Designing a minibinder against perlucin

The target is perlucin from Haliotis (abalone), possibly a single domain of it: GCPLGFHQNRRSCYWFSTIKSSFAEAAGYCRYLESHLAIISNKDEDSFIRGYATRLGEAFNYWLGASDLNIEGRWLWEGQRRMNYTNWSPGQPDNAGGIEHCLELRRDLGNYLWNDYQCQKPSHFICEKERIPYTNSLHANLQQRDSLHANLQQR

The starting design is a 69-residue minibinder: SEEEMRRFLEYYRLFQAAAEIVQEAGGTIDEEELDELFAVAAEFVPEENRPEAKKFFRAMFKQNGLLKQ

The site centers on a nonpolar patch formed by target Phe6, Trp15, Ile19, Tyr29 and Leu33, bordered by Leu4, Thr18, Glu25, Tyr32 and Glu58. The binder covers it with helices 1 and 3, placing its Phe8, Tyr12, Phe56 and Met60 around target Trp15. All structures and outcomes here are computed predictions, and none has been checked by experiment. Substitutions are always in the binder, and each mutant is built from and compared with the reference, the best design up to that point.

Mutant 1. What E20S does, in the model, is leave binding about as it was. Binder Glu20, on helix 1, only grazes target Leu4, and the shorter, uncharged serine does the same. Little seems to depend on this side chain here, and the starting design remains the reference.

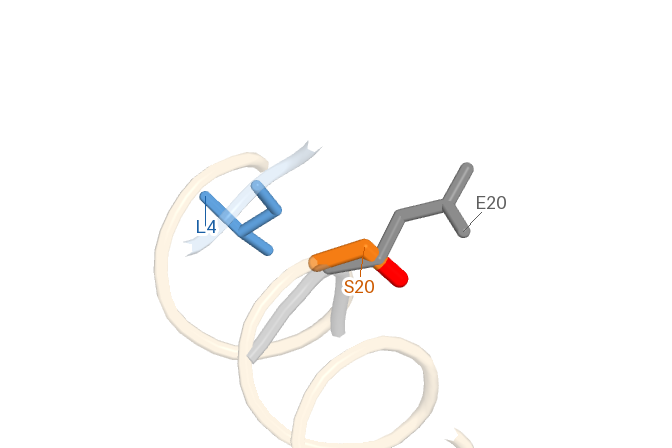
E20S beside target Leu4, with the old side chain in gray, the new one in orange and target residues in blue. These views use one predicted model apiece and draw its polar contacts as dashes; a bond that most other predictions lack is treated as absent in the text.

Mutant 2. Y12F is predicted to be strongly affinity-enhancing. Binder Tyr12, on helix 1, lies against target Phe6, Trp15 and Leu33 and hydrogen-bonds to the backbone of target Leu4. Phenylalanine gives up that bond but keeps the ring contacts, which suggests that the ring matters more than the hydroxyl in this nonpolar pocket. The contacts alone do not explain so large a gain. This mutant becomes the reference.

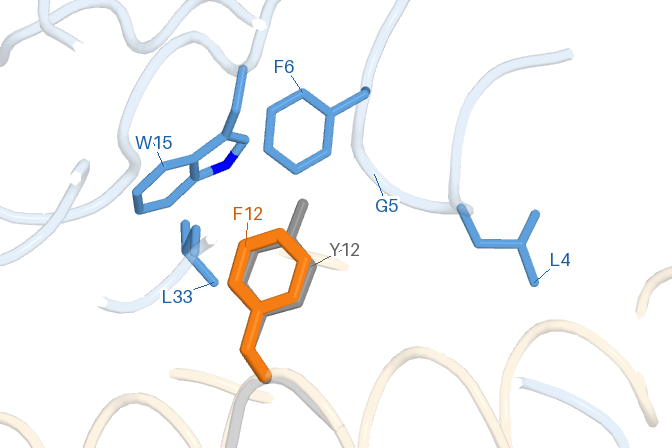
Y12F among target Leu4, Phe6, Trp15 and Leu33, with the old binder laid onto the new pose.

Mutant 3. Swapped into the reference, R13Y and M60R severely impair predicted binding. Binder Arg13, on helix 1, hydrogen-bonds to target Gln144, while binder Met60, on helix 3, rests on target Trp15 and Thr18. The mutant cannot be placed reliably, so its contacts are unknown. Burying arginine's charge at the nonpolar patch is a plausible cost, but neither substitution is tried alone, and both are dropped.

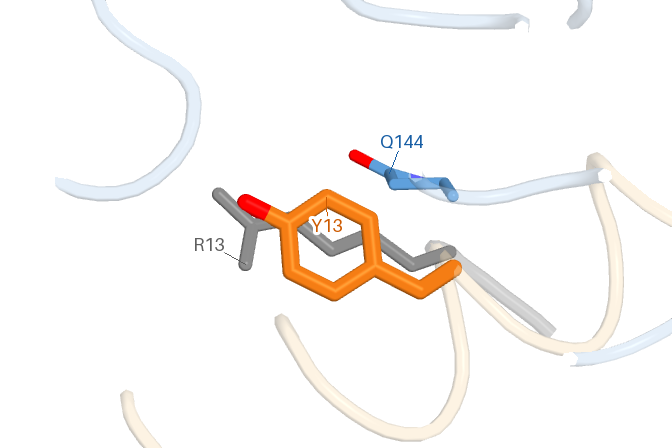
R13Y near target Gln144, with the mutant laid onto the earlier design's pose.

Mutant 4. The pair A39V and F56W is classified by the prediction as strongly affinity-reducing. Binder position 39, on helix 2, has no lasting target contact with either side chain. Binder Phe56, on helix 3, sits against target Trp15 and Ile19, whereas tryptophan only brushes these and Thr18. The larger ring may fit poorly, although the branched valine could also disturb the binder's own helix. Neither is kept.

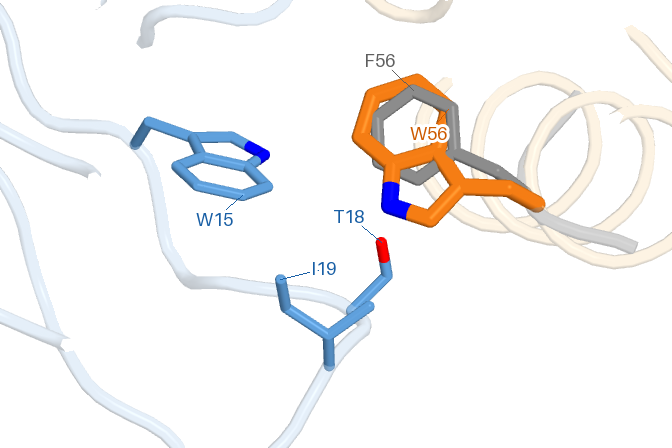
F56W beside target Trp15, Thr18 and Ile19.

Mutant 5. With M5F and N64D, binding would probably be about unchanged. At binder position 5, on helix 1, phenylalanine covers the same target residues as methionine: Glu25, Gly28, Tyr29 and Tyr32. On helix 3, binder Asn64 skims target Gly5 and His7, and aspartate forms a hydrogen bond to that histidine. Meanwhile binder Phe15 loses its packing on target Leu4. Gains and losses may cancel, and the reference stands.

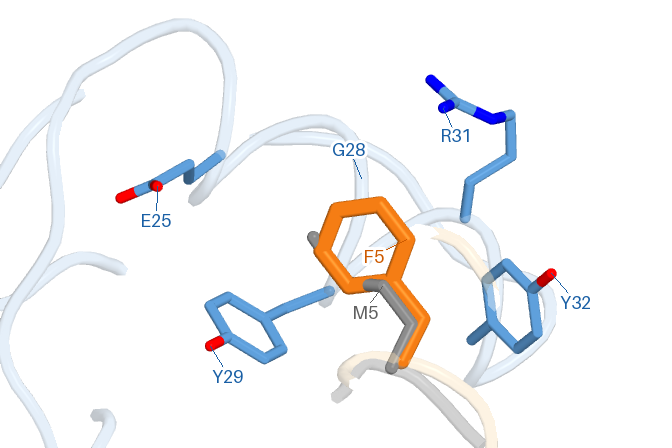
M5F against target Glu25, Gly28, Tyr29 and Tyr32.

Mutant 6. The binder is modified through M5Y alone, and its predicted affinity holds roughly steady. Tyrosine keeps methionine's contacts with target Gly28, Tyr29 and Tyr32, but not the one with Glu25. Glycine's lack of a side chain presumably leaves room for a ring on this target helix. The substitution is not adopted from this mutant.

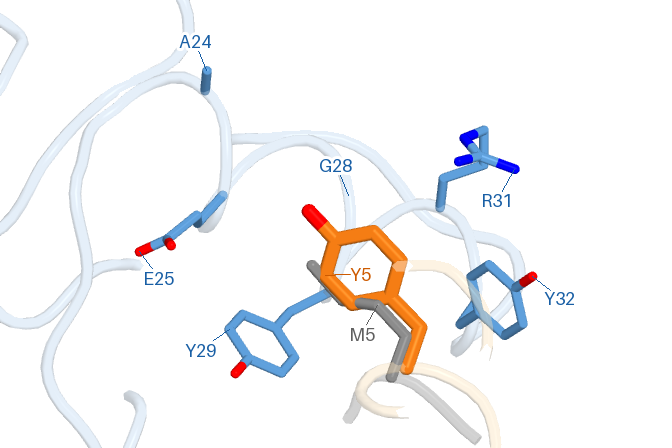
M5Y against target Glu25, Gly28, Tyr29 and Tyr32.

Mutant 7. What E20Y and Q63V do together is sharply reduce predicted binding. In this reference, binder Glu20 forms a salt bridge with target Arg145, which tyrosine replaces with a hydrogen bond while keeping the packing. Binder Gln63, on helix 3, hydrogen-bonds to the backbone of target Phe16 and touches Thr18 and Leu56. Valine, short and nonpolar, retains only the Thr18 contact. Either loss could contribute, and both substitutions are discarded.

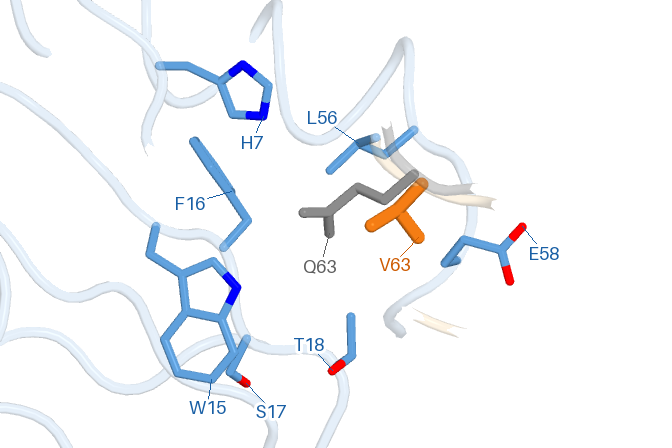
Q63V near target Phe16, Thr18 and Leu56.

Mutant 8. The computed annotation for E33Q is affinity-enhancing. Binder position 33, on helix 2, makes no steady target contact as glutamate or glutamine. The new packing is elsewhere: binder Ile21 meets target Arg145 and Leu148, and binder Val40 also meets Leu148. Removing a charge from an acidic stretch of the binder may help it settle against this C-terminal target helix, though any such effect is indirect. This mutant becomes the reference.

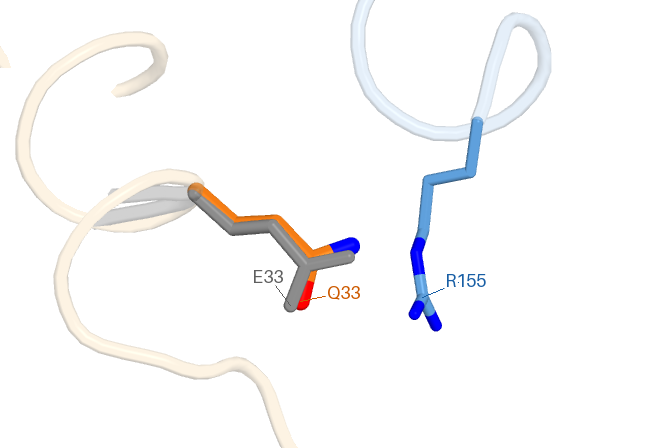
E33Q with target Arg155, the old binder laid onto the new pose.

Mutant 9. Introduced into the reference, F12L and E20W greatly impair modelled binding. Binder Phe12 fills the pocket at target Phe6, Trp15 and Leu33, while binder Glu20 here makes only glancing contact with target Leu4. No dependable pose emerges for the mutant. Leucine may fill the pocket less well than a flat ring, or tryptophan may crowd the rim. The two effects cannot be separated, and neither substitution is retained.

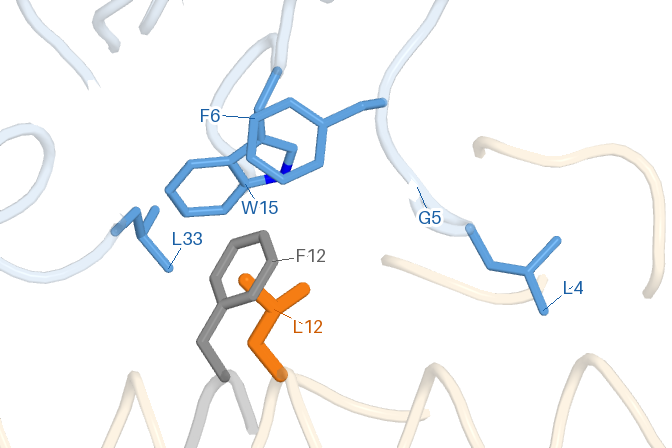
F12L among target Leu4, Phe6, Trp15 and Leu33.

Mutant 10. For E20K with A41M, the predicted classification is affinity-reducing. Lysine at binder position 20 grazes target Leu4, as glutamate does. On helix 2, binder Ala41 lightly touches target Leu148, but methionine finds no steady contact. Binder Ile21 also loses its hold on target Arg145, Leu148 and His149. A positive charge near Arg145 or extra bulk near Leu148 might displace that helix. The reference is unchanged.

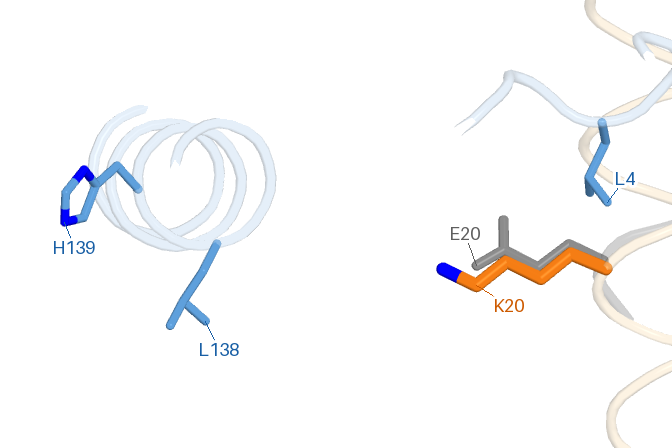
E20K near target Leu4, Leu138 and His139.

Mutant 11. If A19K were made, binding would probably be badly compromised. Binder Ala19, on helix 1, only just reaches target Leu4, and with lysine the model finds no trustworthy pose. A faint contact therefore does not guarantee spare room: the long, charged side chain may crowd the target loop or the binder's own helices. Alanine stays.

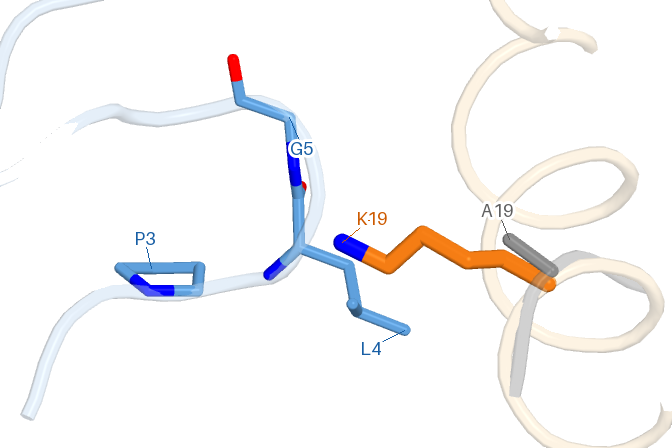
A19K near target Pro3, Leu4 and Gly5, with the mutant laid onto the earlier design's pose.

Mutant 12. With the binder modified through E4K and M5Y, its predicted affinity rises. Binder Glu4, on helix 1, sits close to the like charge of target Glu25, and lysine turns that repulsion into a salt bridge. Binder Tyr5 again covers target Gly28, Tyr29 and Tyr32, while binder Leu9 loses contact with Tyr32. Because M5Y alone is neutral in mutant 6, the charge reversal is the likelier cause, although E4K is never tried by itself. Both substitutions enter the reference.

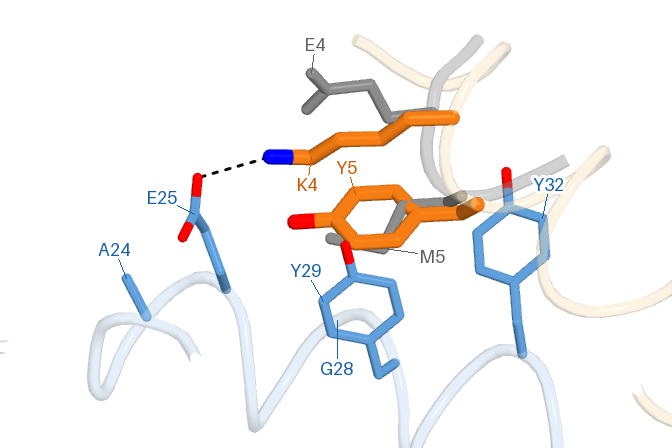
E4K and M5Y facing target Glu25, Gly28, Tyr29 and Tyr32.

Mutant 13. The combined effect of E2L and L37K is a large reduction in predicted binding. Binder Glu2, on helix 1, packs against and hydrogen-bonds to target Tyr32, which leucine scarcely reaches. Binder Leu37, on helix 2, rests on target Leu152, and lysine loses that nonpolar contact. The pose shifts: binder Leu9 regains target Tyr32, but binder Ala17, Glu20 and Ile21 lose packing on target Gln144, Arg145 and Leu148, respectively. Either substitution could be responsible, and both are set aside.

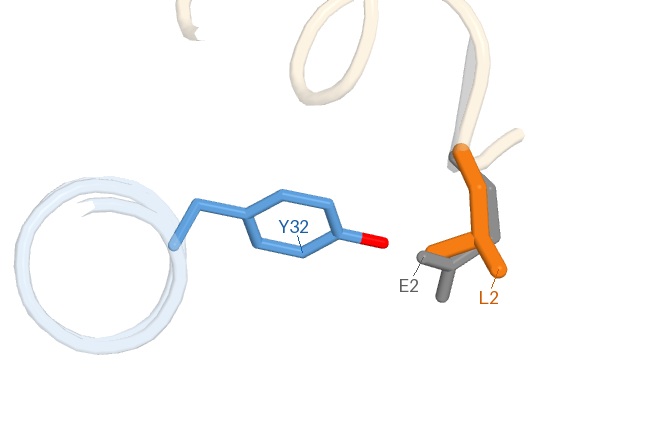
E2L beside target Tyr32, with the old binder laid onto the new pose.

Mutant 14. Y5I with F12Y is annotated as strongly affinity-reducing in the prediction. Isoleucine touches the same target residues as binder Tyr5, and binder Tyr12 restores the hydrogen bond to the target Leu4 backbone. Binder Leu9 regains target Tyr32, but the salt bridge from binder Lys4 to target Glu25 disappears, as does packing on target Gln144 and Arg145. Branched isoleucine may seat the start of helix 1 differently, though this pair alone cannot show that. The reference stands.

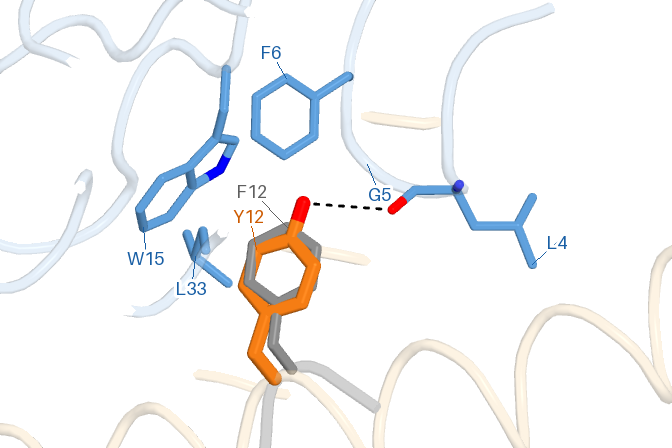
F12Y, made together with Y5I, among target Leu4, Phe6, Trp15 and Leu33.

Mutant 15. Swapped in alone, F12Y does not appreciably alter predicted binding. Tyrosine keeps the pocket contacts, bonds to the target Leu4 backbone and adds target Leu138. Binder Gln16 gains target His139 and the Ala140 backbone, and binder Tyr5 gains target Glu25, while binder Ala17 loses target Gln144. This points to Y5I, alone or in combination, as the problem in mutant 14. It also suggests that phenylalanine's advantage in mutant 2 depends on the surrounding design. Phe12 stays.

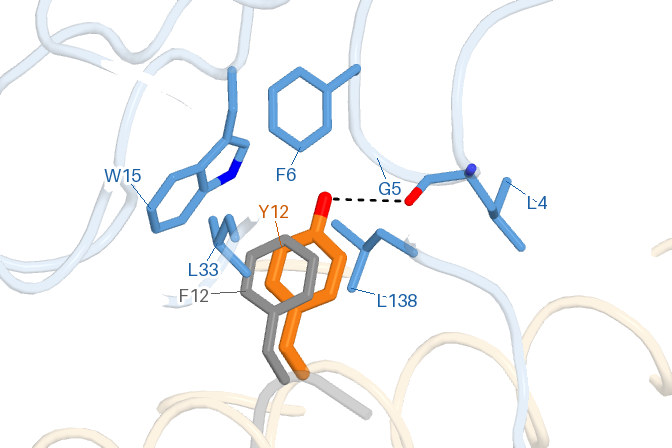
F12Y among target Leu4, Phe6, Trp15, Leu33 and Leu138.

Mutant 16. R6E is classified as about affinity-neutral by the prediction. Binder Arg6, on helix 1, lies on target Tyr32, which the shorter glutamate hardly touches. Binder Leu9 picks up that tyrosine and binder Tyr5 picks up target Glu25, perhaps making up the loss. The reference keeps its arginine.

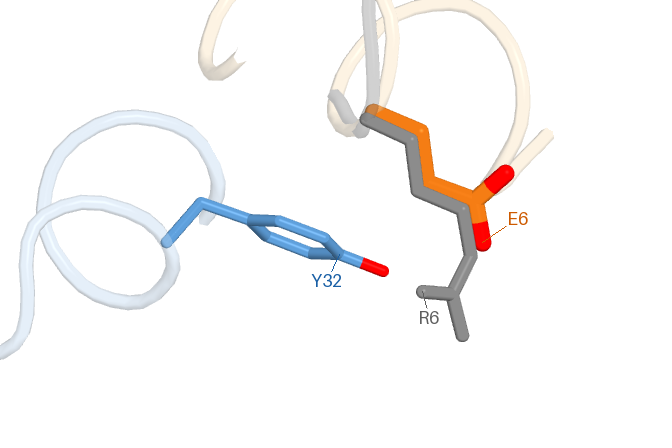
R6E beside target Tyr32.

Mutant 17. If I21Y were made, binding would probably be weakened. Binder Ile21, on helix 1, nestles against target Arg145, Leu148, His149 and Leu152, whereas tyrosine holds none of them steadily. Binder Tyr5 gains target Glu25, but binder Phe15, Ala17 and Leu37 lose target Leu4, Gln144 and Leu152, respectively. The ring seems too large for a spot that suits a compact aliphatic side chain, and it is not kept.

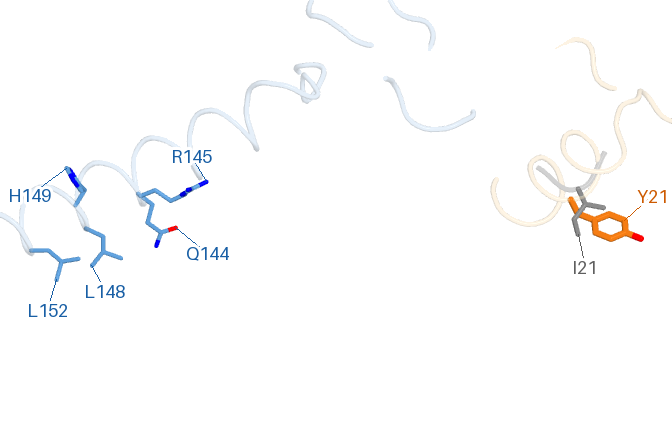
I21Y near target Arg145, Leu148, His149 and Leu152.

The best design overall is mutant 12, which carries E4K, M5Y, Y12F and E33Q. Its modelled interface is confident, and it is predicted to bind far better than the starting design: SEEKYRRFLEYFRLFQAAAEIVQEAGGTIDEEQLDELFAVAAEFVPEENRPEAKKFFRAMFKQNGLLKQ

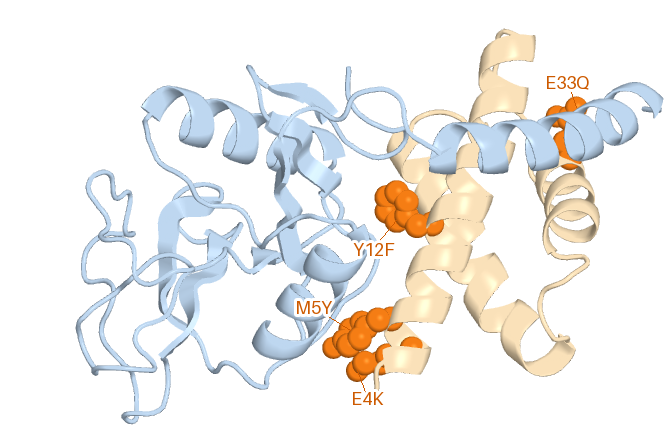
The final complex, with the target in pale blue, the binder in pale orange and the side chains that differ from the start as orange spheres.

The predictions favor a binder that covers the patch around target Trp15 with Phe8, an aromatic ring at position 12, Phe56 and Met60. Phenylalanine at 12 does at least as well as tyrosine. Around this core, they favor binder Lys4 opposite target Glu25, and accept methionine, phenylalanine or tyrosine at 5. The best model also has hydrogen bonds from binder Gln16 and Gln63 to the target backbone and from binder Glu2 to target Tyr32, plus a salt bridge from binder Lys62 to target Glu58. Toward the target's C-terminal helix, where contacts vary more between models, the predictions favor binder Ile21 and Leu37, with neutral glutamine at 33.

The clearest substitutions to avoid are lysine at 19 and tyrosine at 21, each predicted to weaken binding on its own, followed by isoleucine at 5. Leucine at 12, tryptophan at 56, arginine at 60, valine at 63, lysine at 37 and leucine at 2 also deserve caution, though each is seen only alongside a second substitution.